Substitutions in a minibinder directed at a Bacillales Asp/Glu/hydantoin racemase

The target was an Asp/Glu/hydantoin racemase from Bacillales, possibly a single domain of the protein. The site comprised a surface of β-strands with flanking helices and loops. All structures and outcomes described here were predicted computationally, and none was measured in an experiment.

Target sequence: MKKRIGCLHAHYSNIPYIEQALSVYGAELLHFVDPALVYRISSDKTFSQVDAQQKVNEQLEWIAKANVDAILITCTNYIALLQEDQQTVTIPVIKIDEPLFEHLCKQAQPQLLLFTNPATVEGTMRRLHEYAQKIGKHPVVEALVIDNSFELIMQGKQEQYLTVVSDYMRSLLRTMSNNISISVAQLSMVDAARIVQSEMNIAIGNPLEALTSYMENVQTERR

Starting sequence of the 86-residue binder: GLAALGLSGRELAAIFMRLSLHQLIVNVMENPEISVEAAFAALSPEQRRTFKRIMRELRPRYERAAGRNEEQRRRLARLARLALES

This is the structural model for those sequences.
């Protein structure tokens, strides 16, 4: 039985990541992209937080009309606008980072969470601890930024980005104690994580594998 | 210059120390059989300095995580008192 998933993005670049992760299930994906909303949130001082919240809710309602089984939101700025007590749709809404947070909360070992974009660290770590609080967990996680890598992906140098991030992870893992695990925080890091995990036979958490594991559990529970 | 890792050994050691201290806090909060005083007394002077910093900056996060669990809140308060009074 195929799930139909409506995906809400701010930027088209997330589409290939989601297609790659969820194609294994044979899920039918409908993509909705609204870069103008994220531009207004960041650049238009006359666009209030209440206006932005209303617009995100309107987009969820619109996506729900496409007869989808769930909605996946890949933009953390849109996720931050959601209000817990304002449920505008009755179908599950999956926030891209929460499967990874659940994975981190289940780990027995301390985790080093790797980033390349320093601008996302504070928000991600805050949301991790807010999520953990809601489910009564105490994840032991520290953030680490891989320096001088984010500029490469911004310049479109994807092969160099992959190499730099992979090399950093290899070096880090050769230096680290066996009682600390690593995960990557960003979709753009997943390919590097998979390569290094395979090469070194060491589990490396990532948001796409966490998403697929979450989706597998949901399917199993529905049976 | 070119640094393959981008981090000094000192930076990594500081990260690992913070991880171990966060783990200590969680262990003390979750395990009533662990003596709060003994766990704190086992810390080195360097660990105590970092632990004091953690308690000053991040105690509210742990308090929120403990929520309505009065035993965890009490144990966290005892840890914080020891850290800040040392």
């Amino acid at each position: 039985m195929k799930k139909r998933i409506g995906c809400l993005h701010a930027h088209y670049s997330n589409i290939p990541y989601i297609e790659q992760a969820l194609s294994v299930y044979g899920a039918e994906l409908l993509h909705f992209v609204d870069p103008a909303l994220v531009y207004r949130i960041s650049s238009d001082k006359t666009f209030s937080q209440v206006d932005a919240q209303q617009k995100v809710n309107e987009q969820l309602e619109w996506i729900a009309k496409a007869n989808v089984d769930a909605i996946l939101i890949t933009c953390t700025n849109y996720i931050a606008l959601l209000q817990e007590d304002q449920q505008t749709v009755t179908i599950p809404v999956i926030k891209i980072d929460e499967p990874l947070f659940e994975h981190l909360c289940k780990q027995a070992q301390p985790q080093l969470l790797l980033f390349t974009n320093p601008a996302t660290v504070e928000g991600t770590m805050r949301r991790l601890h807010e999520y953990a609080q809601k489910i009564g967990k105490h994840p032991v996680v520290e953030a680490l930024v891989i320096d001088n890598s984010f500029e490469l992906i911004m310049q479109g140098k994807q092969e160099q980005y992959l190499t730099v991030v992979s090399d950093y992870m290899r070096s880090l893992l050769r230096t680290m104690s066996n009682n600390i695990s690593i995960s990557v925080a960003q979709l753009s890091m997943v390919d590097a994580a998979r390569i290094v995990q395979s090469e070194m036979n060491i589990a490396i958490g990532n948001p796409l594998e966490a998403l697929t594991s979450y989706m597998e559990n949901v399917q199993t529970e529905r049976r | 210059g070119l640094a393959a890792l981008g981090l000094s050994g000192r930076e990594l050691a500081a990260i690992f120390m913070r991880l171990s201290l966060h783990q200590l806090i969680v262990n003390v909060m979750e395990n009533p059989e662990i003596s709060v005083e003994a766990a704190f007394a086992a810390l080195s002077p360097e660990q105590r300095r970092t632990f004091k910093r953690i308690m000053r900056e991040l105690r509210p996060r742990y308090e929120r995580a403990a929520g309505r669990n009065e035993e965890q809140r009490r144990r966290l308060a005892r840890l914080a008192r020891l850290a800040l009074e040392s």

Residues numbered above 100 belong to the target, and all others mentioned belong to the binder. Initially, binder helix 1 lay against target Val140 and Glu142, reaching Met176 and Ile180 on one side and His138 on the other. The binder's N-terminal loop met Leu144 and Tyr168, and helix 3 met His129 and Gln133. Each candidate was made from, and compared with, the best design up to that point, termed the parent sequence.

Candidate 1 combined L7I, F16H, Q23M and V36P, and the predicted verdict was an improved binder. His16 kept the phenylalanine's contacts with target Met176 and Ile180 and added a hydrogen bond to the Ser177 backbone. Met23 reached Pro110 as well as Val140, Ile7 stayed against Leu144, and position 36 remained off the interface. Leu12 gained Thr175 and Met176, although Leu5 and Leu19 lost some interactions. The new hydrogen bond and nonpolar packing may have helped, but no substitution was isolated. All four were carried forward.

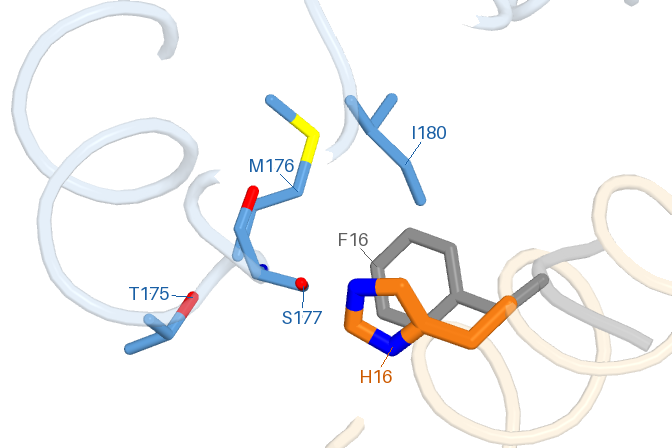
F16H, with the old side chain in gray, the new one in orange, and target Thr175, Met176, Ser177 and Ile180 in blue. In every panel, a dashed line is a polar contact in that particular model; a bond that most other predictions lack is treated as absent in the text.

The binder carrying L5A roughly matched the parent sequence in predicted binding. Leu5 had rested against target Tyr168, which alanine only grazed, suggesting that this hydrophobic contact contributed little. Leucine was retained.

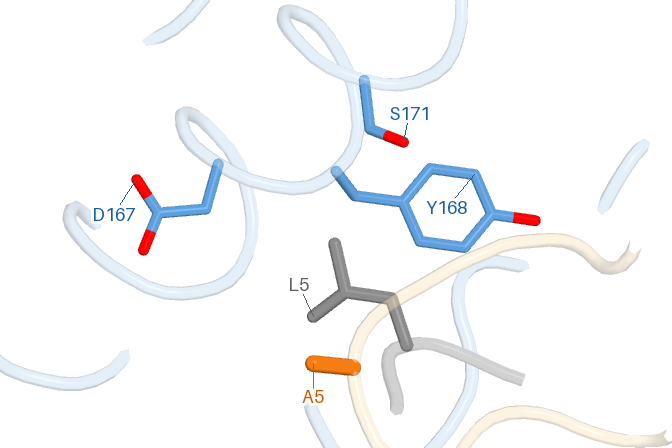
L5A beside target Asp167, Tyr168 and Ser171.

As a variant of the parent sequence, the candidate with L12Q, H22L, M29T and A65Y was predicted to be a much weaker binder. Gln12 kept the contacts with target Thr175 and Met176 and added hydrogen bonds to Thr175, while Leu22 stayed on Val140. Thr29 and Tyr65 lost their predecessors' faint contacts. Elsewhere, Ile7 moved from Leu144 to Leu172, and Glu30 replaced Gln72 in hydrogen bonding to His138. The added polar contacts apparently did not offset the losses, and the candidate was discarded.

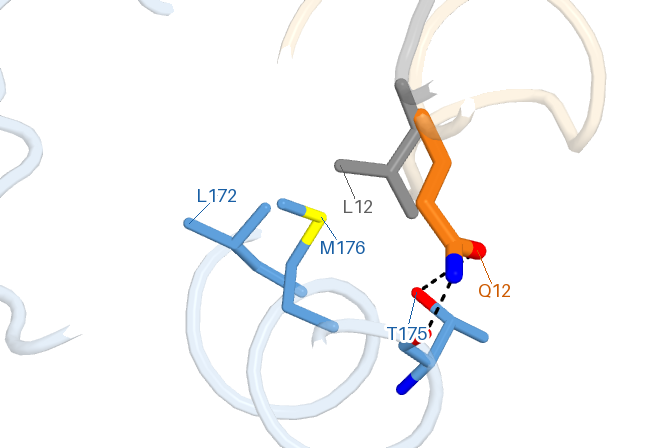
L12Q beside target Leu172, Thr175 and Met176.

For I7K, R64Y, A65V and Q72S together, the computed verdict was a severely impaired binder. Lys7 gave up the packing against target Leu144, and Ser72, probably too short, lost the hydrogen bond to His138. Tyr64 lay against Gln133 without the earlier backbone hydrogen bond, while Val65 packed against His138. Any of the losses could have contributed, and the parent sequence was kept.

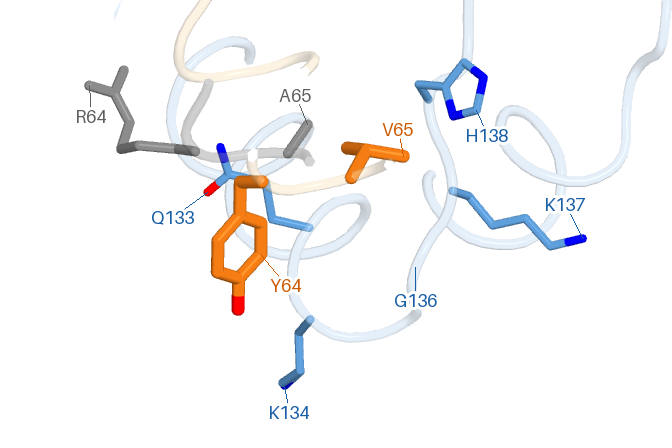
A65V and R64Y with target Gln133, Lys134, Gly136, Lys137 and His138.

The binder carrying I15S, V26N, R61Q and A65S greatly underperformed the parent sequence in predicted binding and was dropped. It could not be placed reliably on the target, so its contacts were unknown. Previously, Ile15 had covered target Leu112 and Leu144, Val26 had met His138 and Val140, and Arg61 had hydrogen bonded to His129, with Ala65 at the margin. Making two hydrophobic contact residues polar plausibly undermined the interface.

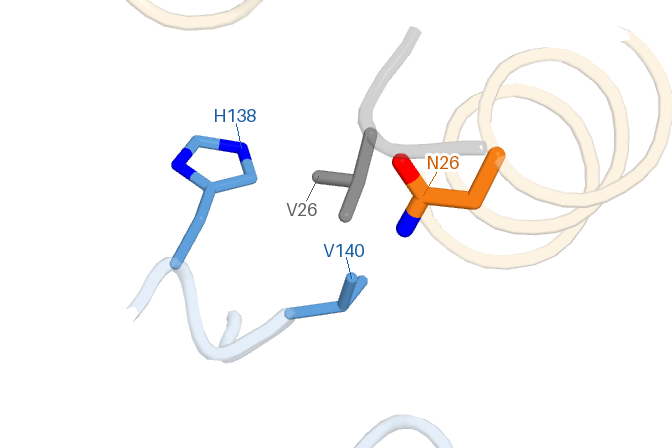
V26N with target His138 and Val140.

The variant with E11R and Q72Y was predicted to be a weaker binder and was not retained. Whereas Glu11 had made no lasting contact, Arg11 lay against target Leu144 and formed a salt bridge with Asp147. Tyr72, however, only brushed His138, to which glutamine had hydrogen bonded, and Val26 lost Val140. These losses may have outweighed the new charge pair and the other contacts gained.

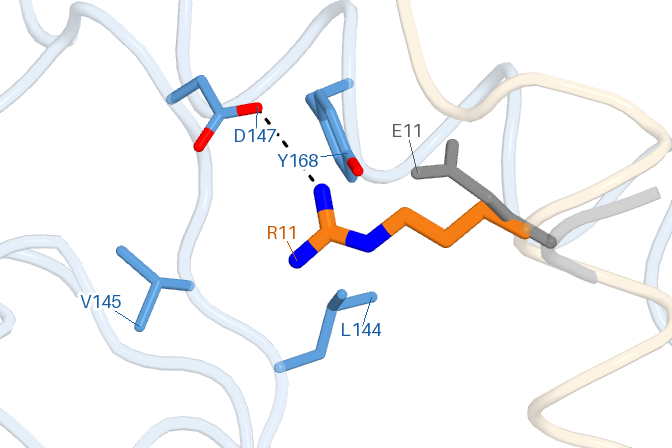
E11R with target Leu144, Val145, Asp147 and Tyr168.

Candidate 7 contained L2M, L19K, H22R and Q72Y, and the prediction was a severely impaired binder. No dependable bound arrangement emerged. In the parent sequence, which was kept, Leu2 touched target Thr175, His22 touched Val140, Gln72 bonded to His138, and Leu19 sat among Pro110, Glu142 and Ile180. Burying a charge at position 19 could have been costly, but its effect was not separable from the others.

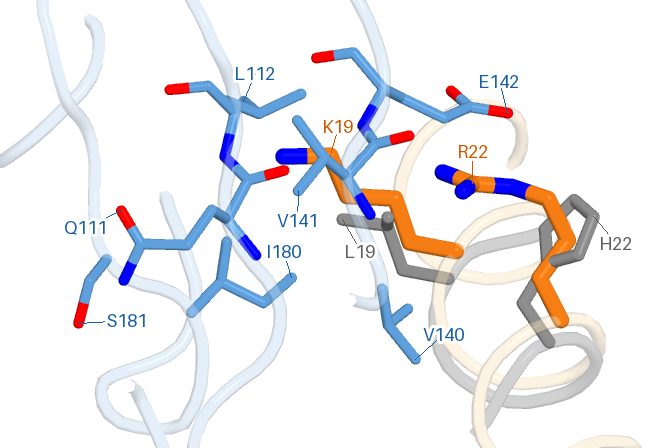
L19K and H22R, overlaid on the parent's pose, with target Gln111, Leu112, Val140, Val141, Glu142, Ile180 and Ser181.

With L2S and L12K, the binder underperformed the parent sequence in modelled binding and was set aside. Ser2 lost the leucine's contact with target Thr175. Lys12 still lay against Thr175 and Met176 and added a hydrogen bond to the threonine. One interpretation was that nonpolar coverage of this patch was worth more than an exposed hydrogen bond, for which water competes.

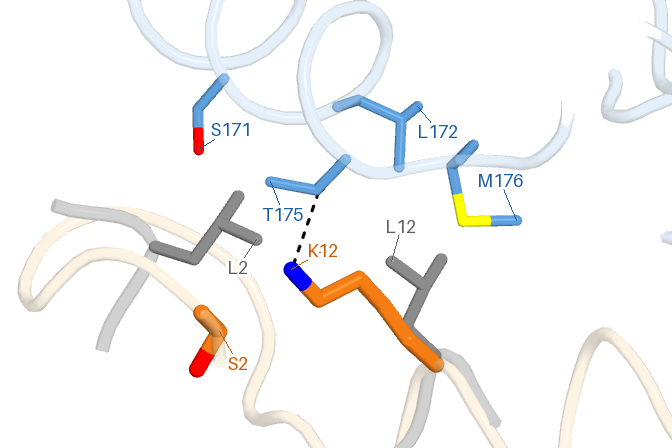
L12K and L2S with target Ser171, Leu172, Thr175 and Met176.

The variant combining I15W, H16F, R18K and L19I was expected to bind far more weakly and was rejected. Its position on the target was uncertain. All four original residues had engaged the site: Ile15 at Leu112 and Leu144, His16 around Ser177, Arg18 through a salt bridge to Glu142, and Leu19 between Pro110 and Ile180. Charge was largely conserved, so altered shape and the removal of histidine's hydrogen bonding groups were plausible causes.

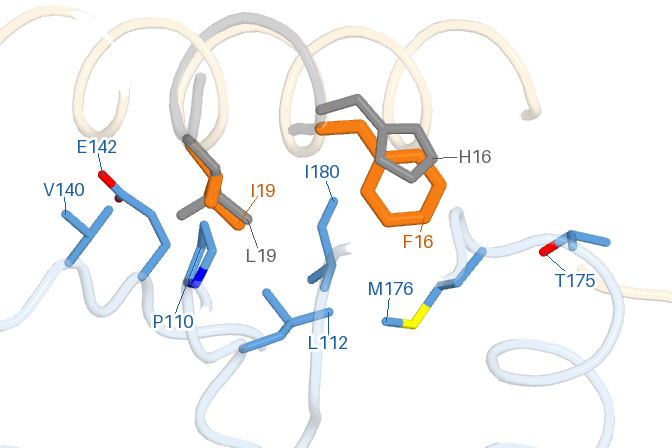
L19I and H16F with target Pro110, Leu112, Val140, Glu142, Thr175, Met176 and Ile180.

For I7F alone, the predicted verdict was an impaired binder. Isoleucine had packed against target Leu144, whereas phenylalanine lay against Tyr168 and Leu172. Hydrophobicity alone therefore seemed insufficient, and the smaller branched side chain, which was retained, probably fitted better beside the strand.

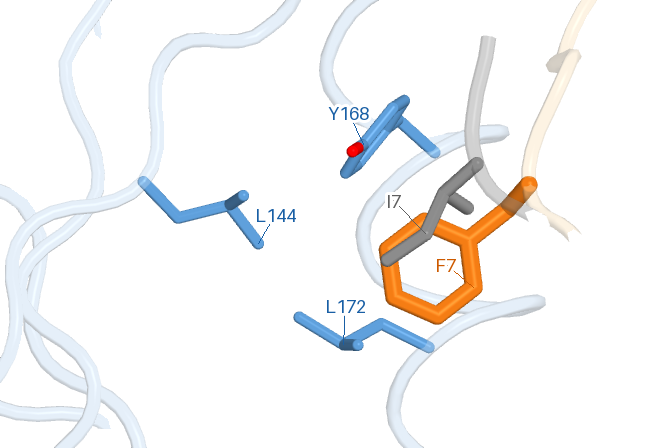
I7F with target Leu144, Tyr168 and Leu172.

The binder carrying L5D performed about as well as the parent sequence in computed binding and did not replace it. Aspartate made no persistent contact with target Tyr168, while Ile7 picked up Leu172. Together with L5A, this suggested that the leucine's packing was dispensable and that even a charge was tolerated here.

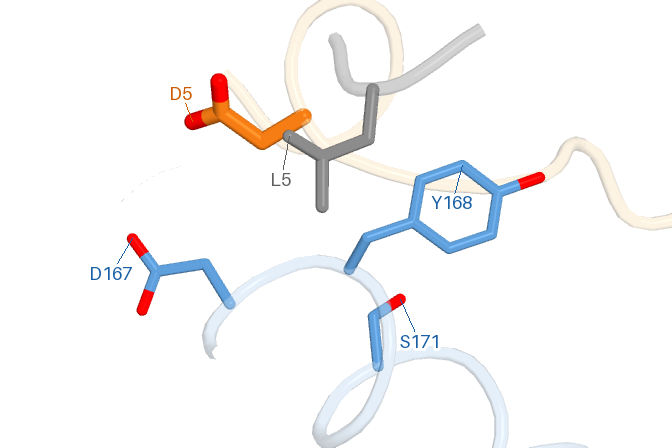
L5D beside target Asp167, Tyr168 and Ser171.

As a variant of the parent sequence, L5M with E30L was predicted to be a far weaker binder and was discarded. No reliable complex was obtained. Leu5 had contacted target Tyr168, and Glu30 had contacted His138. Since position 5 had tolerated two dissimilar residues, removing the carboxylate beside His138 was the likelier cause, although an effect of methionine could not be excluded.

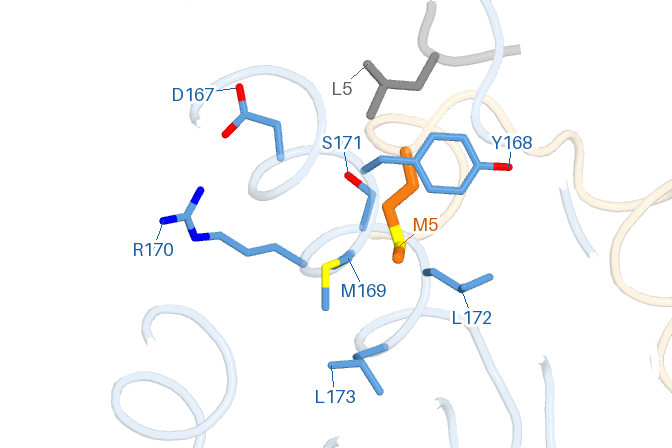
L5M, overlaid on the parent's pose, with target Asp167, Tyr168, Met169, Arg170, Ser171, Leu172 and Leu173.

Candidate 13 paired H16V with A66H, and the computed verdict was a greatly impaired binder. Val16 reached only target Ile180, giving up Met176, Ser177 and the backbone hydrogen bond. His66 packed against and hydrogen bonded to His138, which alanine had scarcely reached, but Gln72 lost its own bond to that residue. Valine was probably too short, and His66 may merely have displaced an existing partner. Neither was kept.

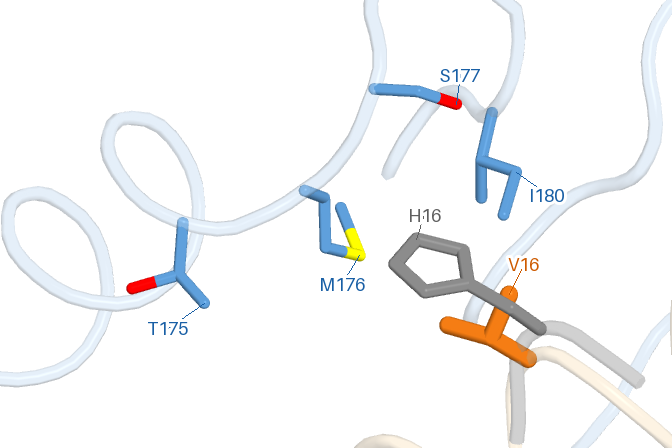
H16V with target Thr175, Met176, Ser177 and Ile180.

The binder carrying L2F and L12K fell below the parent sequence in predicted binding and was not adopted. Phe2 did not maintain the contact with target Thr175. Lys12 preserved the leucine's packing and bonded to the Thr175 backbone, while Ile7 shifted from Leu144 to Leu172. Again a polar residue at position 12 accompanied a poorer result despite added hydrogen bonding, although it had never been introduced alone.

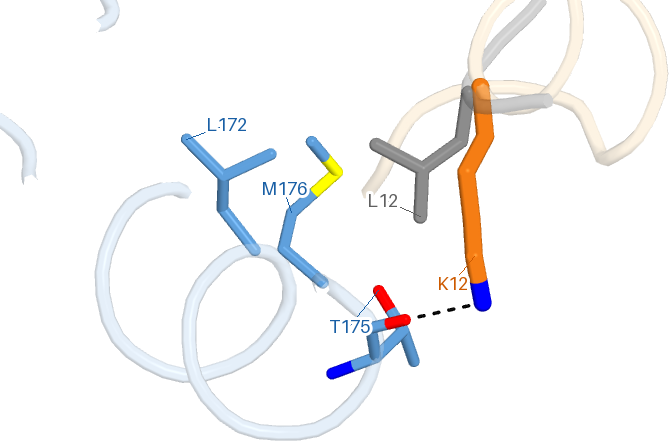
L12K with target Leu172, Thr175 and Met176.

The M29S variant was predicted to be a much weaker binder, so methionine stayed. Both side chains only skimmed target His138, and direct contact did not explain the size of the effect. Ala65 gained packing against His138, but the Ile7 contact with Leu144 and the Gln72 bond to His138 disappeared. Met29 may have supported the binder's own fold, as methionine favors helices and fills more space than serine.

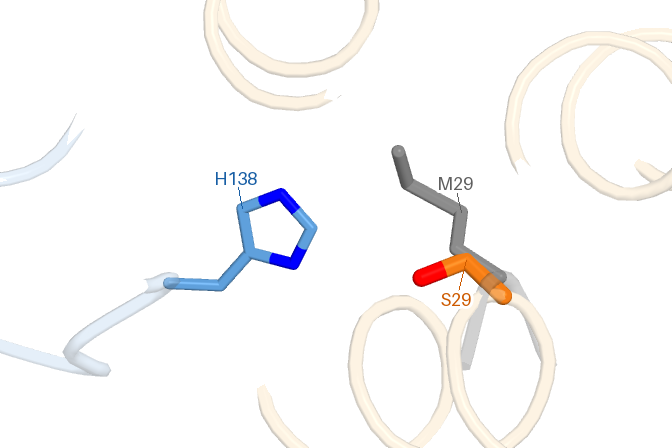
M29S beside target His138.

For A65E alone, the predicted verdict was an improved binder. Alanine had hardly reached target Gln133 and His138, whereas glutamate hydrogen bonded to both His129 and His138 and packed against Ala132 and His138. Met29 also gained contact with His138, although Arg18 and Leu19 lost packing against Glu142. A carboxylate with enough reach to bridge the two histidines probably accounted for the gain. A65E entered the parent sequence.

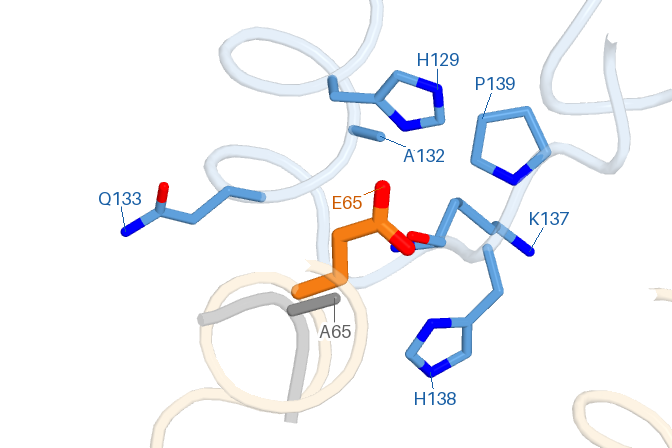
A65E with target His129, Ala132, Gln133, Lys137, His138 and Pro139.

With L2A and V26I, the binder greatly underperformed the new parent sequence in modelled binding and was dropped. Ala2 lost target Thr175, Ile26 kept His138 but lost Val140, and Met29 no longer packed against His138. The extra methylene group at position 26 may have disturbed a close fit, although the shortened side chain at position 2 could also have contributed.

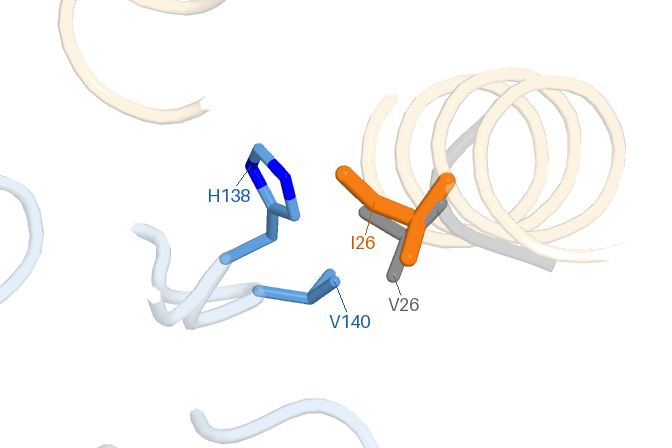
V26I with target His138 and Val140.

As a variant of the parent sequence, E11R with H22K was predicted to be a stronger binder, and both substitutions were kept. Unlike glutamate, Arg11 formed a salt bridge with target Asp147. His22 had by then only grazed Val140, whereas Lys22 paired with Glu142 and hydrogen bonded to the Val141 backbone. Leu19 regained Val140 and Val141 while losing Leu112. Both cations plausibly complemented this acidic stretch, though neither was tested alone. The result also pointed to Q72Y as the likelier liability in the earlier pairing with E11R.

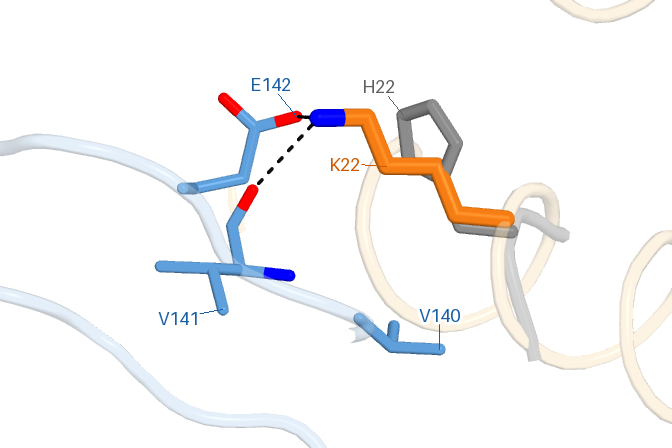
H22K with target Val140, Val141 and Glu142.

This candidate was the best design overall, carrying L7I, E11R, F16H, H22K, Q23M, V36P and A65E. Its interface was modelled with confidence, and its predicted binding was far better than that of the starting design.

Final sequence: GLAALGISGRRLAAIHMRLSLKMLIVNVMENPEISPEAAFAALSPEQRRTFKRIMRELRPRYEREAGRNEEQRRRLARLARLALES

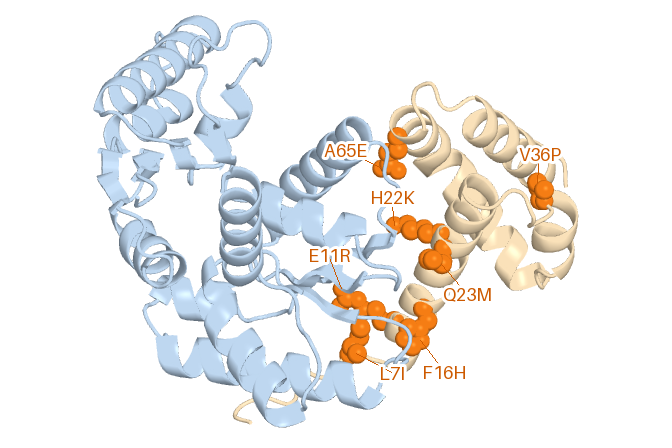
The whole final complex, with the target in pale blue, the binder in pale orange, and side chains that differ from the start as orange spheres.

Overall, the predictions favored a closely fitted nonpolar face on binder helix 1, with Ile15, Leu19, Met23 and Val26 covering target Pro110, Leu112, Val140, Leu144 and Ile180. Ile7 extended this face at Leu144, and Leu12 at Thr175. Around it they favored polar side chains with specific partners: histidine at position 16 for the Ser177 backbone, cations at 11 for Asp147 and at 18 and 22 for Glu142, and glutamate at 65 between His129 and His138. Only the last of these was isolated as a gain. The favored designs also kept Arg61 at His129, and Met29, Glu30 and Gln72 around His138.

Position 5 tolerated alanine or aspartate, but the predictions disfavored phenylalanine at 7 and, strongly, serine at 29. Less certainly, because the substitutions came in groups, they disfavored polar or reshaped residues at 15, 19 and 26, polar residues at 12, valine at 16, and replacement of Leu2, Glu30 or Gln72. They consistently went against candidates that gave up the packing of binder position 7 against target Leu144 or the hydrogen bond from Gln72 to target His138, whatever contacts were gained in exchange.